Scientist: The target is a globin domain-containing protein from Trichinella, possibly just one domain of it. The binder is a nanobody, numbered sequentially rather than by an antibody scheme.

Target sequence: MGVHFSRNIPAGKYFQLSRLNNAEKECCNAEEQKPITLVLNPKEVILTRNVWAALKEKHQHLVGMEIFRQIFTRRPDLKSLFGVSALDTEMALNSTRLHRHTMIFQDVIDILMVNISNVNVNIADSLIDLGAQHWVLTKRGFDPAYWLIFGDVLFDLVENVTRKLPSRKRSANAWRKTIAFMLDCMQIGYLKGLQCYAAEQ

Starting nanobody: QVQLVESGGGLVQAGGSLRLSCAASGIKTQPYNMAWYRQDPGKQRALVARITILEGTVYDDSVKGRFTISRDNAKNTVHLQMNSLKPEDTAVYYCNARELLSTVDYWGQGTQVTVSS

Where does it sit?

Colleague: All three CDR loops meet a helical surface that includes target Arg100, Ile111 and Gln133. Every structure and outcome here is computed by prediction, with nothing measured in a lab.

Scientist: What happens with p.Asn33Lys, p.Glu55Gly and p.Thr57Pro? Asn33 hydrogen-bonds to target Gln133, Glu55 forms a salt bridge with target Arg100, and Thr57 has no stable contact.

Colleague: The modelled interface deteriorates, with no reliable placement for the nanobody. Losing the salt bridge or reshaping CDR2 with glycine and proline could be responsible. The start remains the running best.

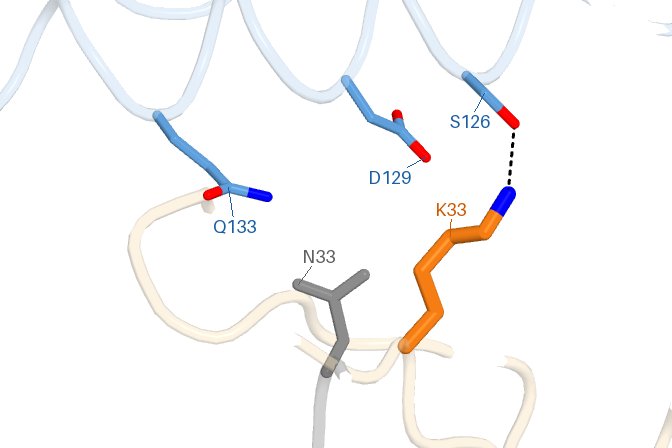
The p.Asn33Lys edit near target Ser126, Asp129 and Gln133, with the old side chain gray, the new one orange and target residues blue. Only one of the repeated predictions is pictured each time, with dashes for its possible hydrogen bonds; the text counts only contacts that most of the models share.

Scientist: Suppose p.Asn33Lys comes with p.Tyr32Asp and p.Gly56His instead. Tyr32 has no lasting contact, and Gly56 grazes target Val136.

Colleague: The modelled interface improves greatly, making this the running best. Lys33 forms a salt bridge with target Asp129, and His56 rests against target Val136. Asp32 hydrogen-bonds to target Gln133, though it lies near the like-charged Asp129. Binder Thr52 also gains a hydrogen bond to Gln133, and framework Asn73 meets target Arg100. Charge pairing and added packing probably help, but no edit can take sole credit.

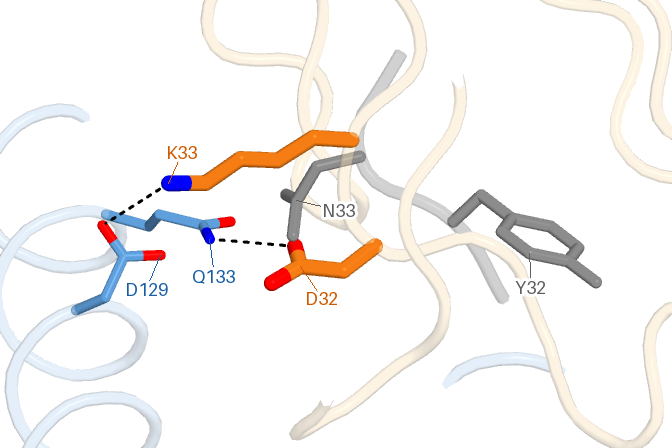
The p.Tyr32Asp and p.Asn33Lys edits beside target Asp129 and Gln133.

Scientist: How about p.Thr29Asn, p.Leu100Tyr and p.Ser102Asn? Leu100 lies against target Asp107, Val108 and Ile111. Thr29 brushes target Asp107 and Ile111, and Ser102 skims target Ser126.

Colleague: The modelled interface deteriorates sharply, and the docking becomes uncertain. Tyrosine may be too bulky for the leucine's place, though either asparagine could contribute.

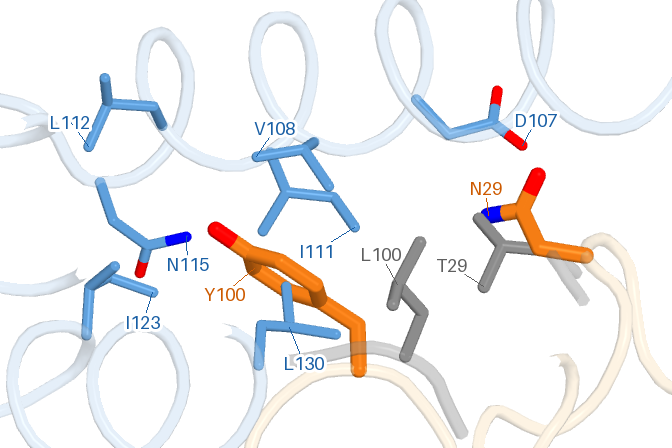
The p.Leu100Tyr and p.Thr29Asn edits, laid onto the earlier pose, near target Asp107, Val108 and Ile111.

Scientist: And p.Asp32Glu, p.Leu100Trp and p.Leu101Phe? Asp32 bonds to target Gln133, while the leucines cover the patch around target Val108 and Ile111, with Leu101 reaching Ile123, Ser126 and Leu127.

Colleague: There is a large deterioration in the modelled interface, and the nanobody shifts. Glu32 now bonds to target Ser126, Trp100 leaves target Asp107, and Phe101 reaches target Leu112, Asn115 and Asn122. Binder Gln30 and Ile53 lose their hydrogen bonds to target Arg100. The larger rings plausibly push the binder out of register, so new contacts come at the expense of old ones.

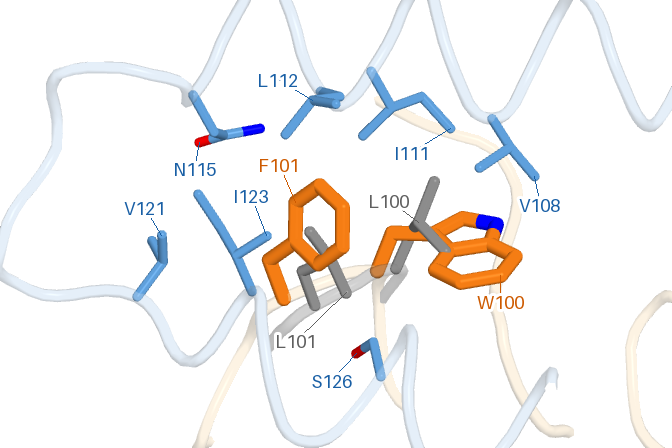
The p.Leu101Phe and p.Leu100Trp edits near target Val108, Ile111 and Asn115, with the old binder laid onto the new pose.

Scientist: What of p.Thr52Pro, p.Leu54Phe and p.Ser102Asn? Thr52 and Leu54 both touch and hydrogen-bond to target Gln133, Leu54 also meets target His134, and Ser102 grazes target Ser126.

Colleague: The modelled interface deteriorates severely, leaving no dependable pose. Proline removes threonine's hydroxyl and constrains the backbone, and phenylalanine may crowd the helix, but the effects can't be separated.

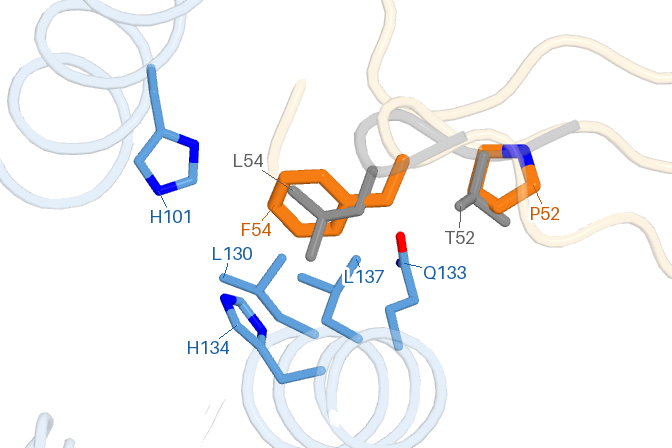
The p.Leu54Phe and p.Thr52Pro edits near target Leu130, Gln133 and His134.

Scientist: Take p.Thr29Ser, p.Thr57Glu and p.Val58Glu. Thr29 lightly touches target Asp107 and Ile111, and the others make no persistent contact.

Colleague: Here the modelled interface improves, and all three edits join the running best. Ser29 hydrogen-bonds to target Asp107, and binder Leu54 gains contact with target Leu137. The smaller serine may position its hydroxyl better. Neither glutamate settles on the target, so contacts don't explain any part they play.

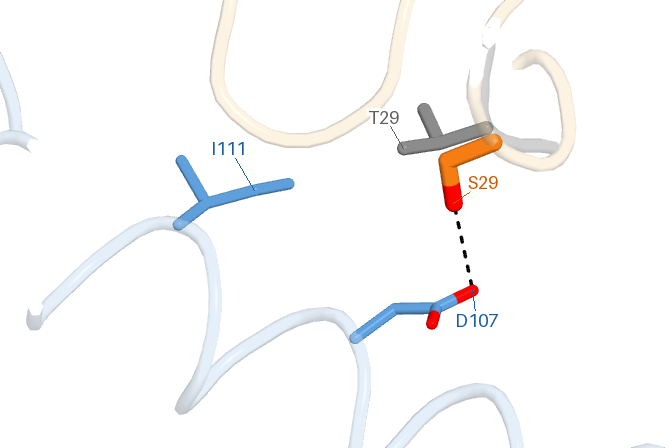
The p.Thr29Ser edit beside target Asp107 and Ile111.

Scientist: What about p.Thr52Ala, p.Leu54Tyr and p.Leu101Phe? Thr52 bonds to target Gln133, Leu54 lies on target Gln133, His134 and Leu137, and Leu101 covers the patch around target Val108.

Colleague: The modelled interface deteriorates heavily, with no trustworthy docking. Aromatic rings again replace leucines, suggesting limited room, although the lost hydroxyl at position 52 could also matter.

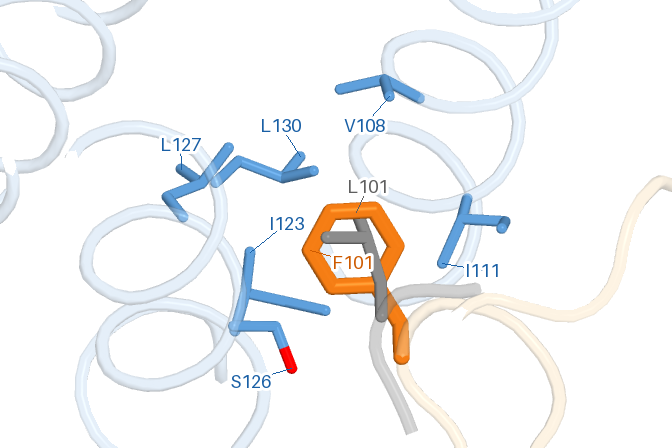
The p.Leu101Phe edit among target Val108, Ile111, Ile123 and Leu127.

Scientist: Consider p.Ser29Asn, p.Gln30Met and p.Lys33Arg. Ser29 hydrogen-bonds to target Asp107, Gln30 does so to target Arg100, and Lys33 pairs with target Asp129.

Colleague: With those, the modelled interface deteriorates. Arg33 keeps the salt bridge, but Asn29 only rests on target Ile111, and Met30 on target Arg100 and Ile104. Binder Asn73 also loses a hydrogen bond to Arg100. Packing seems a poor substitute for these polar links.

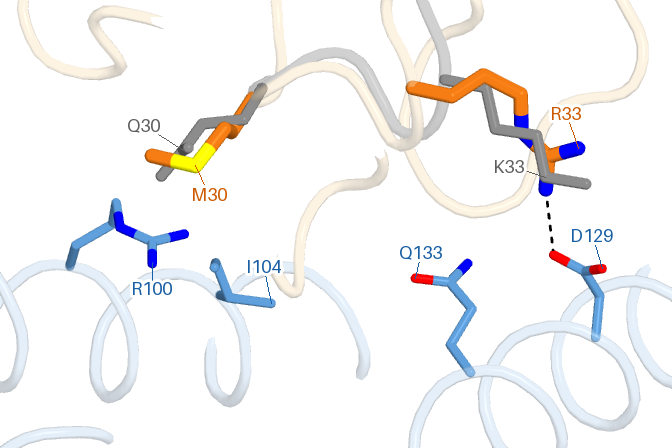
The p.Gln30Met and p.Lys33Arg edits near target Arg100, Ile104 and Asp129.

Scientist: And p.Ile53Val, p.Glu55Gln and p.Ser102Arg? Ile53 sits against target Ile104 and makes a backbone hydrogen bond with target Arg100. Glu55 pairs with that arginine, and Ser102 brushes target Ser126.

Colleague: The modelled interface deteriorates steeply, and no convincing pose emerges. The edits shorten a hydrophobic side chain, neutralize a salt bridge partner and add a bulky cation. Any of these might be costly.

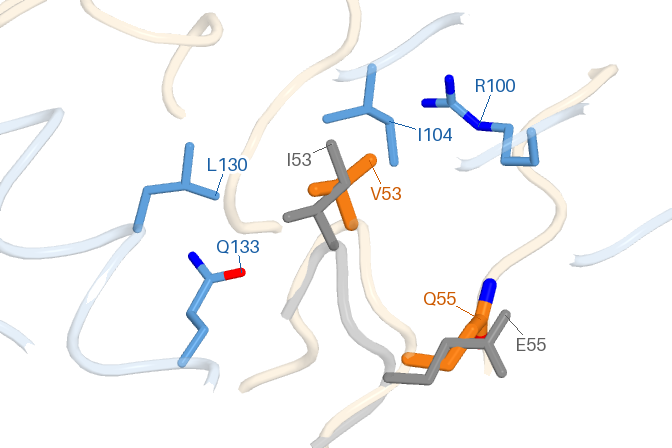
The p.Ile53Val and p.Glu55Gln edits near target Arg100 and Ile104.

Scientist: What does p.Ser102Ala do alone, given serine's faint contact with target Ser126?

Colleague: The modelled interface is essentially unchanged, so the running best keeps serine. Ala102 and binder Leu101 make backbone hydrogen bonds with Ser126, and binder Ile53 adds one with target Gln133. The hydroxyl at position 102 appears dispensable.

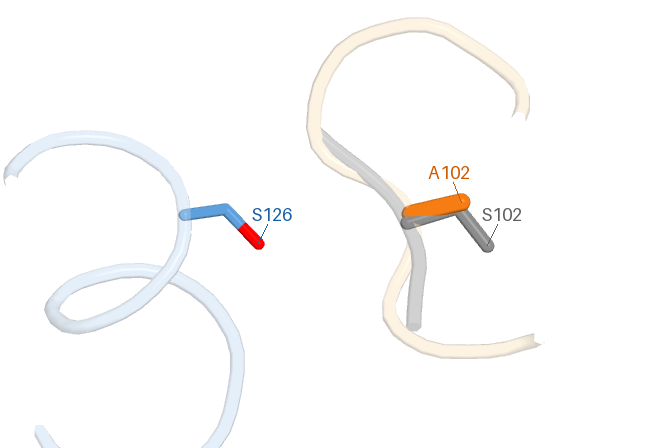
The p.Ser102Ala edit beside target Ser126.

Scientist: And p.Ile53Gly alone? Ile53 has that contact with target Ile104 and the backbone bond with target Arg100.

Colleague: The modelled interface deteriorates drastically, and the binder's position becomes unreliable. Glycine can still make backbone bonds, so the likely cost is lost hydrophobic packing or a floppier loop.

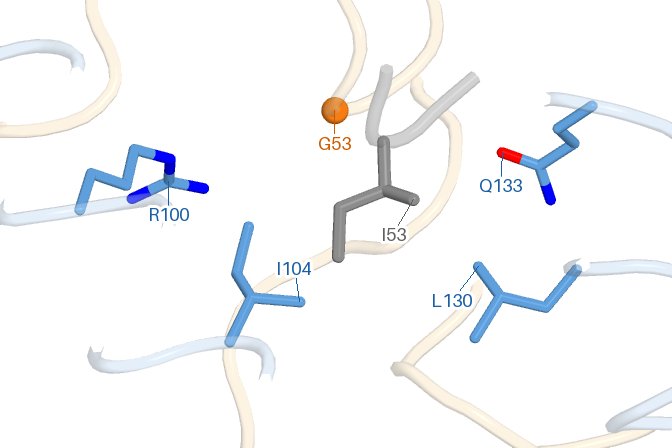
The p.Ile53Gly edit near target Arg100, Ile104 and Leu130.

Scientist: How do p.Ser29Thr, p.Asp32Asn and p.Leu54Ile fare? Ser29 bonds to target Asp107, Asp32 bonds to target Gln133 near Asp129, and Leu54 touches target Gln133, His134 and Leu137.

Colleague: Together they make the modelled interface deteriorate. Asn32 removes the like-charge pairing and hydrogen-bonds to both Asp129 and Gln133. However, Thr29 touches Asp107 without a hydrogen bond, and Ile54 loses His134. Those losses may outweigh the relief.

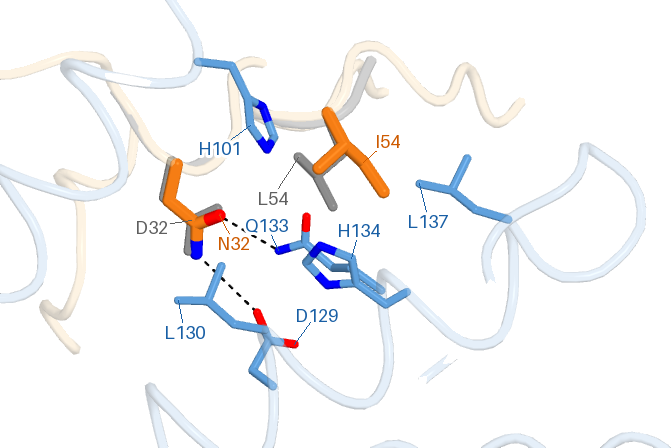
The p.Leu54Ile and p.Asp32Asn edits near target Asp129, Gln133, His134 and Leu137.

Scientist: What about p.Leu101Glu? Leu101 nestles against target Val108, Ile111, Ile123, Ser126 and Leu127.

Colleague: The deterioration in the modelled interface is large, with no credible placement. Burying a carboxylate among mostly hydrophobic side chains would strip away its water without offering a countercharge, which probably explains it.

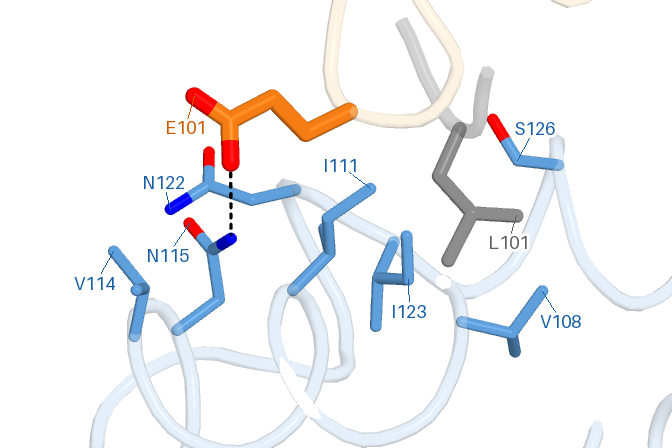
The p.Leu101Glu edit near target Val108, Ile111 and Ile123.

Scientist: And p.Ile53Leu, where isoleucine meets target Ile104 and Arg100?

Colleague: The modelled interface deteriorates. Leu53 still touches Ile104, but the backbone bond with Arg100 gives way to one with target Gln133, and binder Leu54 gains one there too. The two side chains are the same size, so isoleucine's branching near the backbone seems to matter.

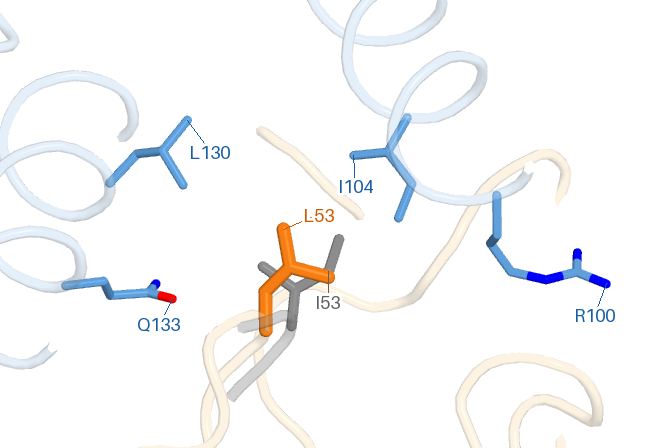
The p.Ile53Leu edit near target Arg100, Ile104 and Gln133.

Scientist: What happens with p.Pro31Leu? Pro31 has no consistent target contact.

Colleague: The modelled interface improves, giving a new running best. Leu31 makes no stable contact either, but its neighbours rearrange. Binder Gln30 switches its hydrogen bond from target Arg100 to target Asp107, Ser29 loses its bond to Asp107, and Lys33 settles against target Gln133. Removing proline may let CDR1 adopt a more suitable shape.

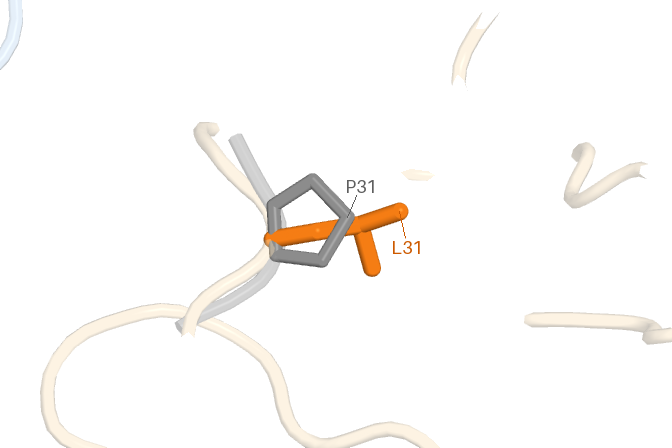
The p.Pro31Leu edit, with no target residue close enough to be drawn.

Scientist: Which design is best overall?

Colleague: That one, with a confidently modelled interface greatly improved over the start. It carries p.Thr29Ser, p.Pro31Leu, p.Tyr32Asp, p.Asn33Lys, p.Gly56His, p.Thr57Glu and p.Val58Glu.

Its sequence is: QVQLVESGGGLVQAGGSLRLSCAASGIKSQLDKMAWYRQDPGKQRALVARITILEHEEYDDSVKGRFTISRDNAKNTVHLQMNSLKPEDTAVYYCNARELLSTVDYWGQGTQVTVSS

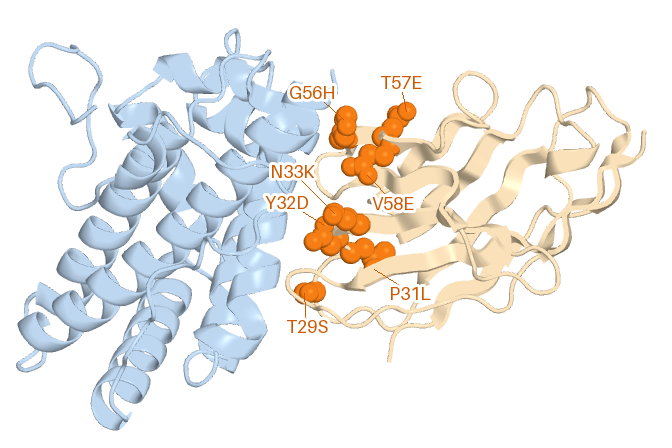
The whole final complex, with the target pale blue, the binder pale orange and side chains that differ from the start as orange spheres.

Scientist: So what does this target want from a binder?

Colleague: The predictions favor aliphatic side chains of the right shape: binder Leu100 and Leu101 on the patch around target Val108 and Ile111, Ile53 on target Ile104, and Leu54 on target Gln133 and His134.

Around those, they favor complementary partners: Lys33 for target Asp129, Glu55 for target Arg100, Gln30 for target Asp107, Asp32 and Thr52 for target Gln133, and His56 against target Val136. Most of these were only changed in groups, so their individual worth is less certain. Leucine is preferred to proline at position 31, and serine or alanine suits position 102.

The clearest things to avoid are a negative charge at position 101 and glycine or leucine at position 53. Aromatic rings at positions 54, 100 and 101 also look unfavorable, though they always arrived with other edits.